# Reading a minibinder's interface with a CBS domain protein

The target, from a bacterial CBS domain-containing protein: MTTLPSAGSLSISTVTGDPVARVVADATVADVANAMIADNVGAIVIGDDDRPAALVSERDVVRVVATGKDPNTVPALDVASTKLVWCDSDATVDQVANQMMEHYIRHVLVEHDGIPAGIVSARDLLGVYCSDAVLDSD

The starting design, a 92-residue minibinder: SEEEEERARRYERTARRLLYIIRRLIESDDPDEAFREAFELLEEQFEGSEEALDLIRAAHLDIAEREDEDDDVKFLRMLAVIREALRIMERQ

Folding the sequences together gives this model.
């Protein structure tokens, strides 16, 4: 069967994503930005390790600055997304991509046995779909 | 059969070309131009199937209207469209 690459059937657990990095509930947008740089991640969760309450992305931080607000005074919760979408570590790349498209989101949280295991982004999935191994296969 | 093998090789070549083009365009510093160029190339690759072309053109308009959506998610949508277009051509 000839198809566009079969990378979509890979388990999401094989995708290199970001570790779950978090800030406290009363953190500011500036605190989030600093955590992103310190942990080298594109998304930060707010809340307990077992039960994240919200997620702040780089886009959210940029929006604060672009609208003229002071990141040092804006609570992270005021700009965070509370629409958290989860996948099991056994989900496929295709299933997670479909979740992103269906829910209009670019990050999905990965859980293993109910424990947060990581965060994958649309960019991570594109990297898998367009990997050198896929591009060089004949 | 030889005909089935030729069709499969053609689909594989097309898929590889499209993925290579998309990978280069994803790395572009001008996403709007990248999407436009990608869809122009898609239309060239599927010009032999009116049904696939209709799908490609509809997807182009849909993605162009998603001004607030993340570009990487838009690229995921484009890959999904490519997969569906290939399925359409396989039936034909």
């Amino acid at each position: 069967m000839t198809t566009l690459p079969s990378a979509g059937s890979l388990s999401i657990s094989t995708v290199t994503g970001d570790p779950v990095a978090r800030v406290v509930a009363d953190a500011t947008v500036a605190d989030v930005a600093n955590a992103m740089i310190a942990d080298n991640v594109g998304a930060i969760v707010i809340g307990d390790d077992d039960r994240p309450a919200a997620l702040v992305s780089e886009r959210d931080v940029v929006r604060v600055v672009a609208t003229g607000k002071d990141p040092n005074t804006v609570p992270a919760l005021d700009v965070a997304s509370t629409k958290l979408v989860w996948c099991d570590s056994d989900a496929t790349v295709d299933q997670v991509a479909n979740q992103m498209m269906e829910h209009y989101i670019r990050h999905v949280l990965v859980e293993h046995d109910g424990i947060p295991a990581g965060i994958v982004s649309a960019r991570d999935l594109l990297g898998v779909y367009c990997s050198d191994a896929v591009l060089d296969s004949d | 059969s030889e005909e089935e093998e030729e069709r499969a090789r053609r689909y594989e070549r097309t898929a590889r070309r499209l993925l290579y083009i998309i990978r280069r365009l994803i790395e572009s510093d001008d996403p709007d131009e990248a999407f436009r160029e990608a869809f122009e190339l898609l239309e060239e690759q599927f010009e032999g199937s009116e049904e696939a072309l209709d799908l490609i053109r509809a997807a182009h308009l849909d993605i162009a209207e998603r001004e607030d959506e993340d570009d990487d998610v838009k690229f995921l949508r484009m890959l999904a469209v490519i997969r569906e277009a290939l399925r359409i051509m396989e039936r034909q």

The site centres on a greasy helical patch formed by the target's A97, M100, M101, A122, L126 and Y129. Around it lie the target's basic R59, R106 and R123, its acidic D94, and a tail running from C130 to D138. The binder meets this surface mainly with helices 1 and 4.

All structures and binding outcomes here are computer predictions, not measurements. Each step swaps binder residues in the current lead, the best design so far, and is compared with it.

## Step 1: A8R/L19I/R83T

What does A8R/L19I/R83T do to binding?

Prediction: Reduced binding. On helix 4, R83 forms a salt bridge with target D94, which the short, neutral threonine gives up for a contact with target P5. On helix 1, I19 trades the target's L4 and L135 for C130, while position 8 has no steady partner either way. The lost bridge is a plausible cost, but the swaps cannot be separated. The starting design remains the lead.

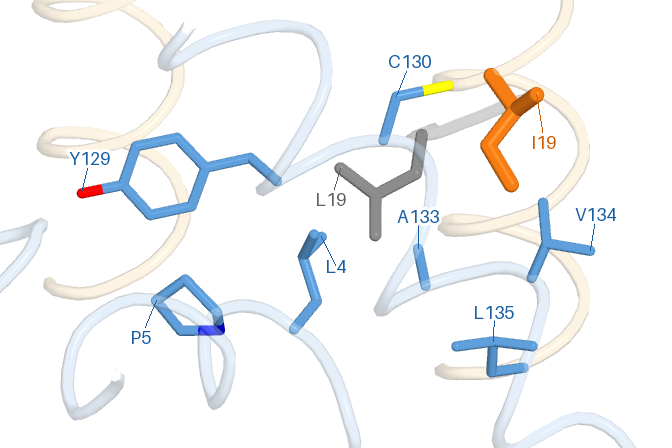
L19I near the target's L4, C130 and L135, with the old side chain gray, the new one orange and target residues blue. Only one of the repeated predictions is pictured each time, with dashes for its possible hydrogen bonds; the description keeps to bonds found in a majority of the models.

## Step 2: L76W

What is the call on L76W: keep, cut or indifferent?

Prediction: Cut; binding worsens greatly. L76, on helix 4, nestles among the target's A97, M100, M101, A122, L126 and Y129. With tryptophan there, no reliable bound arrangement emerges. Both side chains are hydrophobic, so the likely problem is an indole too large for the space.

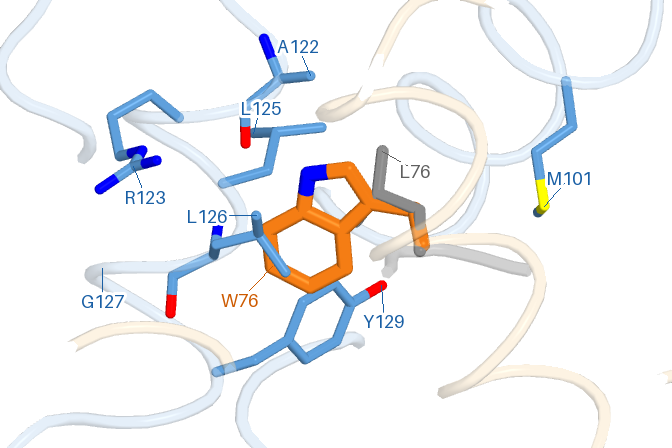
L76W laid onto the earlier design's pose, beside the target's M101, A122, L126 and Y129.

## Step 3: R16K

Does R16K make this binder stickier to the target?

Prediction: Yes, stickier. On helix 1, lysine keeps arginine's salt bridge with target D138, while adding a contact with L135 and a hydrogen bond to the S137 backbone. Its slimmer tip may fit the tail better with no loss of charge. Elsewhere, binder Y20 reaches target L135, binder I26 meets target R123, and binder D72 pairs with target R59. This becomes the current lead.

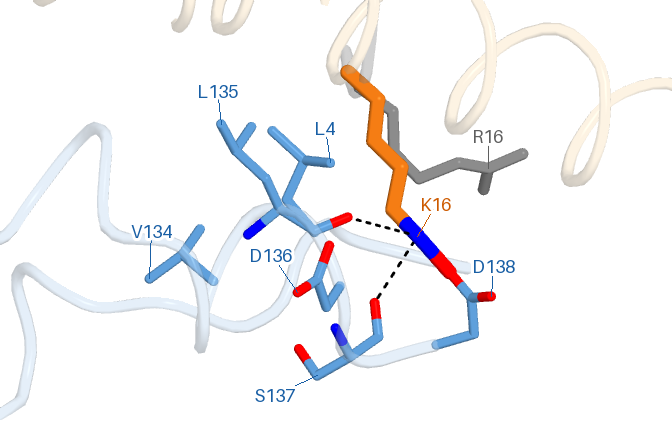
R16K beside the target's L135, S137 and D138.

## Step 4: R23N/R77Q/R83M

Suppose someone swaps in R23N/R77Q/R83M. Is that an upgrade?

Prediction: No, a large downgrade. In the lead, binder R23 bridges to target D132 and hydrogen bonds to the C130 backbone, R77 bonds to the target's M101 backbone, and R83 pairs with target D94. The variant has no convincing docked structure. Neutral replacements cannot form those salt bridges, which may explain the fall, though no single arginine can be blamed.

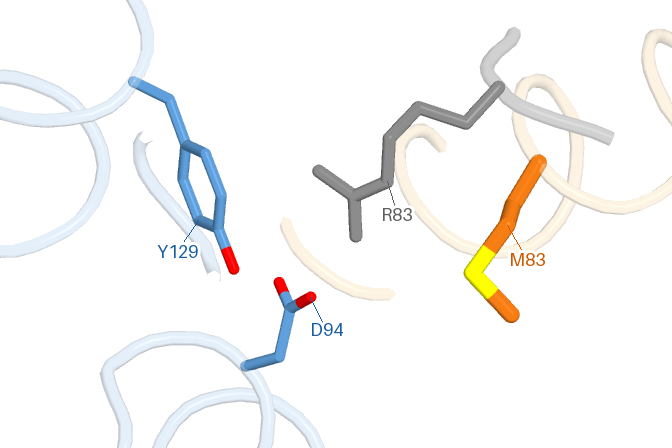
R83M laid onto the earlier design's pose, near the target's D94 and Y129.

## Step 5: D72E

How does D72E affect binding?

Prediction: Greatly reduced binding. D72, on helix 4, pairs with the target's R59, R106 and R123 and lies snugly against A122, R123 and L126. Glutamate retains the R59 and R123 bridges and the L126 contact, but loses the rest. Binder R23 also lets go of target C130. Since the charge is unchanged, the extra methylene probably spoils the fit. The lead stands.

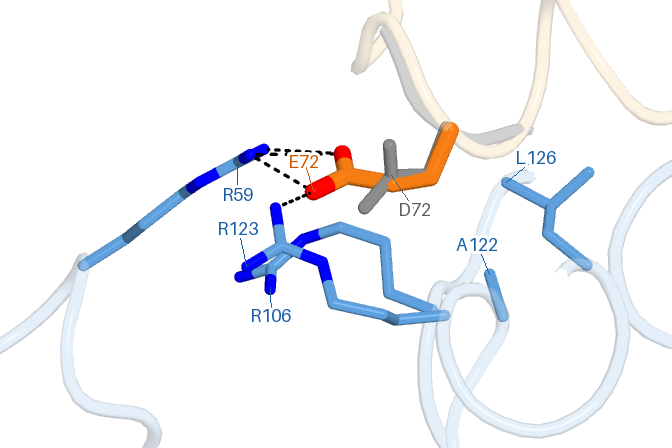
D72E among the target's R59, R106, A122, R123 and L126.

## Step 6: R23Q/E69F/L76F

Should we keep R23Q/E69F/L76F, cut it, or be indifferent?

Prediction: Cut; binding is much worse. The model cannot place this variant with confidence. Glutamine removes the charge that binder R23 offers target D132, and phenylalanine replaces a loop glutamate that only grazes target Y104. The other phenylalanine puts a ring in L76's close quarters. Crowding would agree with step 2, although it is not isolated here.

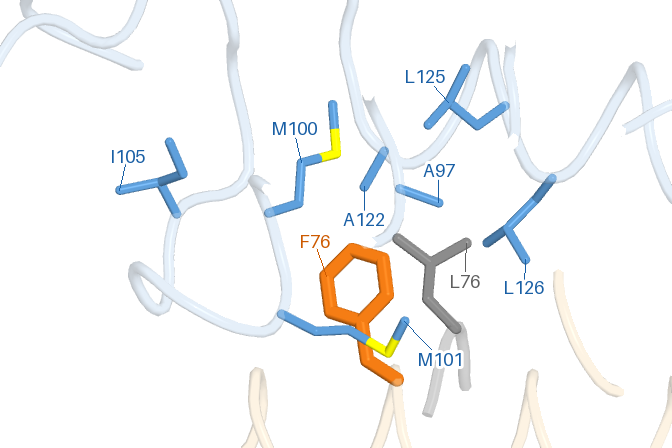
L76F near the target's A97, M100, M101, A122 and L126.

## Step 7: A8R/A15Y/I26M

Is the binder stickier with A8R/A15Y/I26M?

Prediction: Yes, it is stickier. All three swaps lie on helix 1. R8 has no lasting partner, Y15 brushes target Y129 where alanine brushed L4, and M26 meets the target's R123 and L126 just as isoleucine does.

Binder K16 shifts from the target's S137 and D138 to D132 and V134, forming a backbone-to-backbone hydrogen bond with V134. Binder R23 loses its bond to target C130. These mixed changes do not clearly explain the gain. All three swaps enter the current lead.

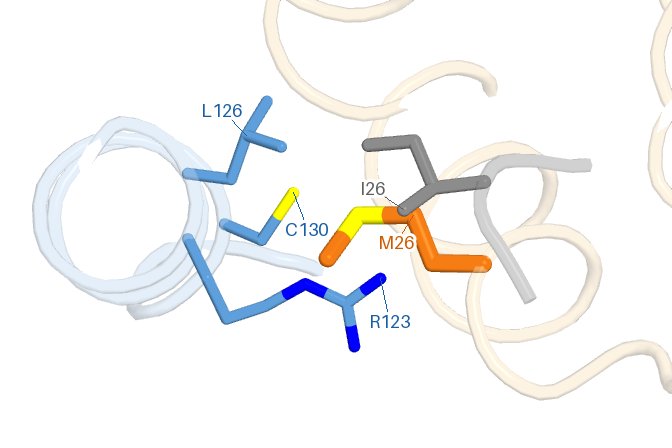
I26M beside the target's R123, L126 and C130.

## Step 8: D72K/R87K/E90D

Would D72K/R87K/E90D be an upgrade for binding?

Prediction: No, a steep downgrade. No trustworthy complex is found. Binder R87 and E90, on helix 4, have no steady target contacts, and their swaps conserve charge. D72K instead places a long, positive side chain where an acid pairs with the target's R59 and R123. Repulsion and poor fit there are the likeliest causes.

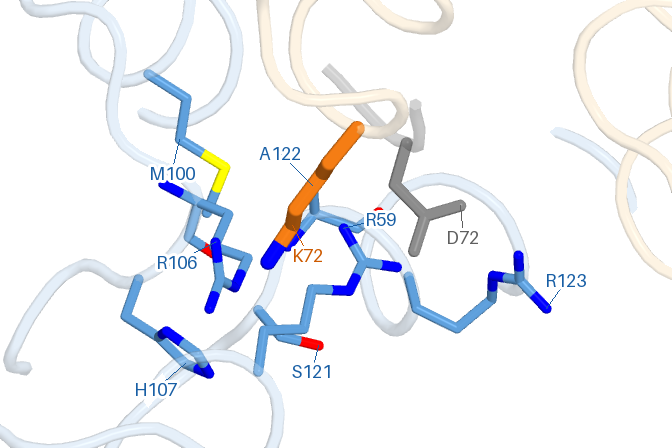
D72K laid onto the earlier design's pose, near the target's R59, R106 and R123.

## Step 9: E6A

What is the consequence of E6A for binding?

Prediction: Essentially unaltered binding. Neither glutamate nor alanine at this early helix 1 position stays in touch with the target, so removing the charge seems to matter little. The lead keeps E6.

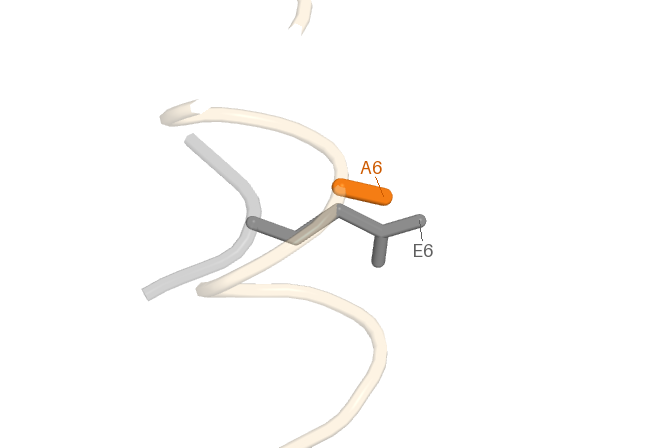
E6A, with no target residue close enough to be drawn.

## Step 10: Y15A/K16R/M26I

Keep, cut or indifferent for Y15A/K16R/M26I?

Prediction: Cut; binding worsens. These swaps restore three starting residues. R16 only skims the target's V134 and S137, losing lysine's backbone bond to V134. I26 retains target L126 but not R123, and A15 grazes target L4 instead of Y129. The result agrees with the preference for lysine in step 3, though the other reversions may contribute.

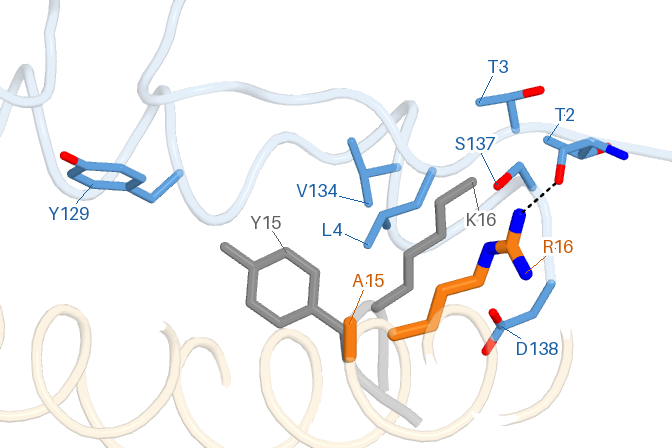
K16R and Y15A near the target's L4, Y129, V134 and S137.

## Step 11: E12D/L19R/L76V

Does E12D/L19R/L76V make the binder stickier?

Prediction: No, far less sticky. The binding geometry becomes uncertain. Binder E12 hardly reaches the target's L4 and P5, so shortening it probably matters least. L19R puts a charge where leucine rests against the target's Y129, D132 and A133, while L76V may leave the greasy patch underfilled. Either could be costly.

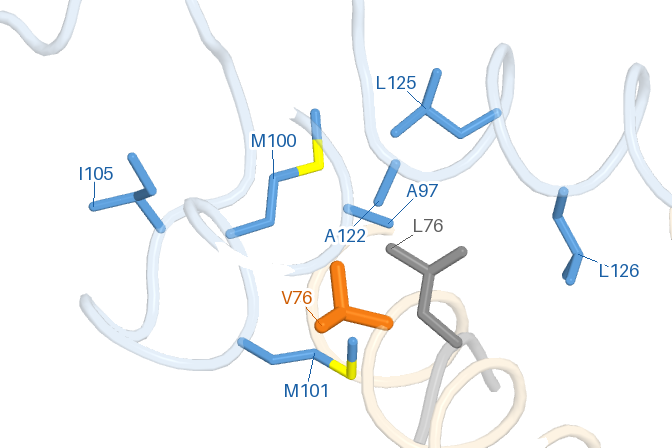
L76V near the target's A97, M100, M101, A122 and L126.

## Step 12: L19I/Y20R/L79I

Suppose L19I/Y20R/L79I goes in. Is that an upgrade?

Prediction: Yes, an upgrade. On helix 1, R20 keeps tyrosine's contact with target L135, adding a hydrogen bond to its backbone and a salt bridge with D136. I19 moves onto the target's C130 and L135, and I79, on helix 4, stays against target Y129. Binder K16 leaves the target's D132 and V134 for L135, while binder R23 regains its bonds to target C130 and D132.

Arginine suits this acidic tail, but no swap earns sole credit. L19I also appears in the weaker variant of step 1, so its own effect is unresolved. All three join the current lead.

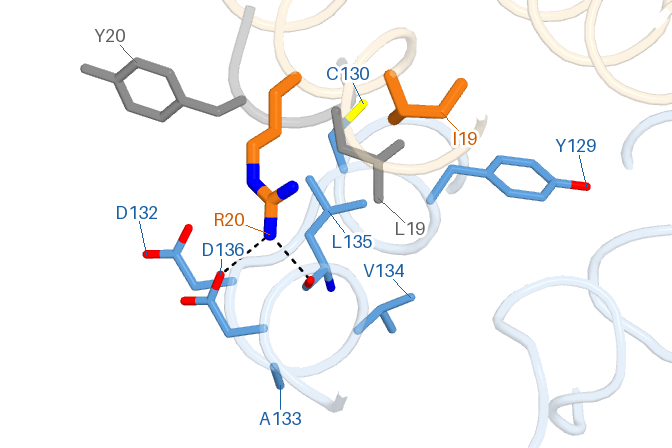
L19I and Y20R beside the target's C130, D132, L135 and D136.

## Step 13: E12V

What does E12V mean for binding?

Prediction: Little change in binding. Valine on helix 1 touches target P5, where glutamate has no steady partner. Binder Y15 and R83 also reach target L4, and binder E90 reaches target M1. These additions at the target's N-terminus apparently contribute little, and the lead keeps E12.

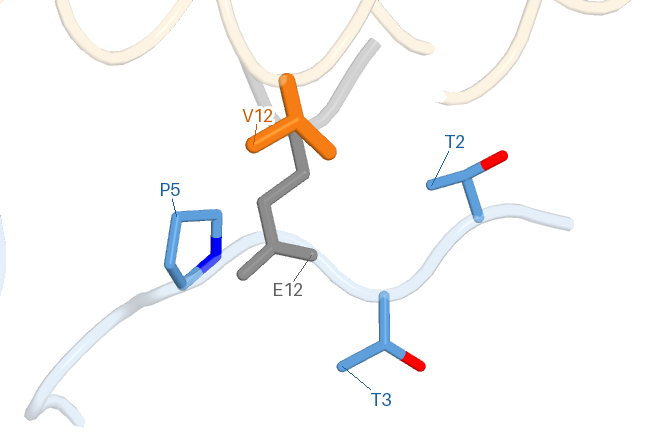
E12V near the target's T2, T3 and P5.

## Step 14: R66L/E69D/I79A

What is the call on R66L/E69D/I79A?

Prediction: Cut; binding worsens sharply. The variant settles into no dependable position. In the binder's loop, leucine cannot make R66's side-chain hydrogen bond to target Y104, and E69D shortens a residue that scarcely reaches Y104. I79A removes most of the side chain covering target Y129. Losing the bond, the hydrophobic cover or both could account for the drop.

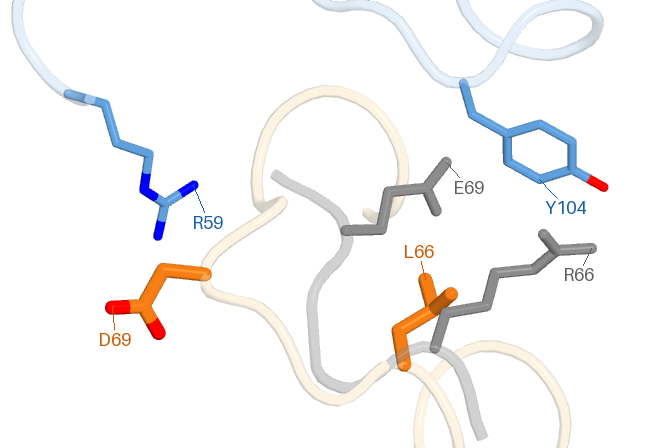
E69D and R66L laid onto the earlier design's pose, near the target's R59 and Y104.

## Step 15: R9E/I22V/R66H

Does R9E/I22V/R66H make the binder any stickier?

Prediction: No, about equally sticky. Binder positions 9 and 22 have no steady target contacts before or after. H66 preserves both the contact and the hydrogen bond with target Y104, and binder E69 now rests against that tyrosine too. Another polar side chain can apparently do arginine's job here. The lead is unchanged.

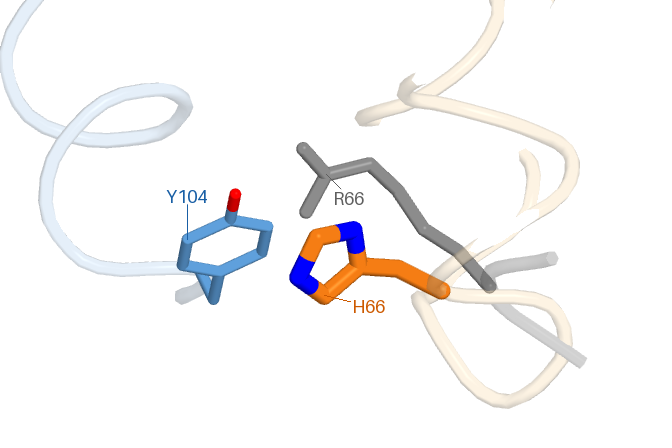
R66H beside the target's Y104.

## Step 16: R23W

Would swapping in R23W be an upgrade?

Prediction: No, a downgrade. Tryptophan lies against the target's L126 and C130 but gives up arginine's D132 salt bridge and C130 backbone bond. Binder K16 and I19 slip from target L135 toward A133, and binder R20 loses its bond to the L135 backbone. Added hydrophobic contact does not appear to replace this polar network, so R23 stays.

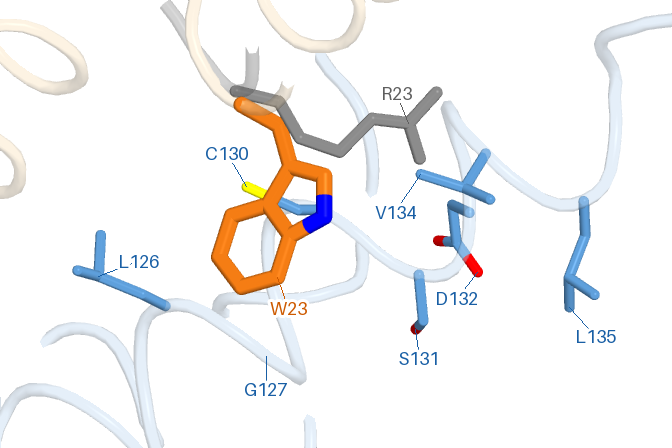
R23W near the target's L126, C130, D132 and L135.

## What this target wants

The best design is the lead from step 12: SEEEEERRRRYERTYKRLIRIIRRLMESDDPDEAFREAFELLEEQFEGSEEALDLIRAAHLDIAEREDEDDDVKFLRMIAVIREALRIMERQ

It carries A8R/A15Y/R16K/L19I/Y20R/I26M/L79I and is predicted to bind far better than the start, with a confidently modelled interface.

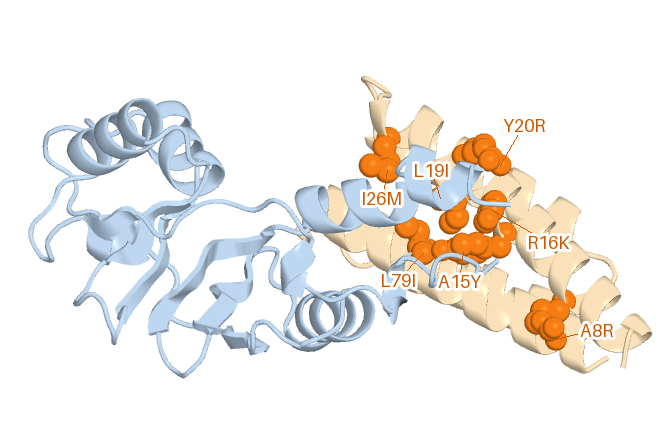
The whole final complex, with the target pale blue, the binder pale orange and side chains that differ from the start as orange spheres.

On helix 4, the predictions favor precise fit: leucine at 76 in the target's greasy patch, and a short aspartate at 72 beside target R123. Binder V73, F75, I79 and A80 supply the surrounding hydrophobic contacts. Binder R77 bonds to the target's M101 backbone and R83 pairs with target D94, though neither is tested alone.

On helix 1, they favor positive side chains facing the target's acidic tail, with K16 at D138, R20 at D136 and R23 at D132. Hydrophobic I19 covers the target's C130 and L135, and M26 covers its L126. In the binder's loop, D70 pairs with the target's R59 and R106, while arginine or histidine at 66 bonds to target Y104.

The predictions argue against tryptophan at binder positions 23 and 76 and against lengthening D72. Combined swaps also caution against other changes to L76, a positive charge at 72, and neutralising the interface arginines. Binder positions 6 and 12 tolerate the swaps tried but offer no predicted gain.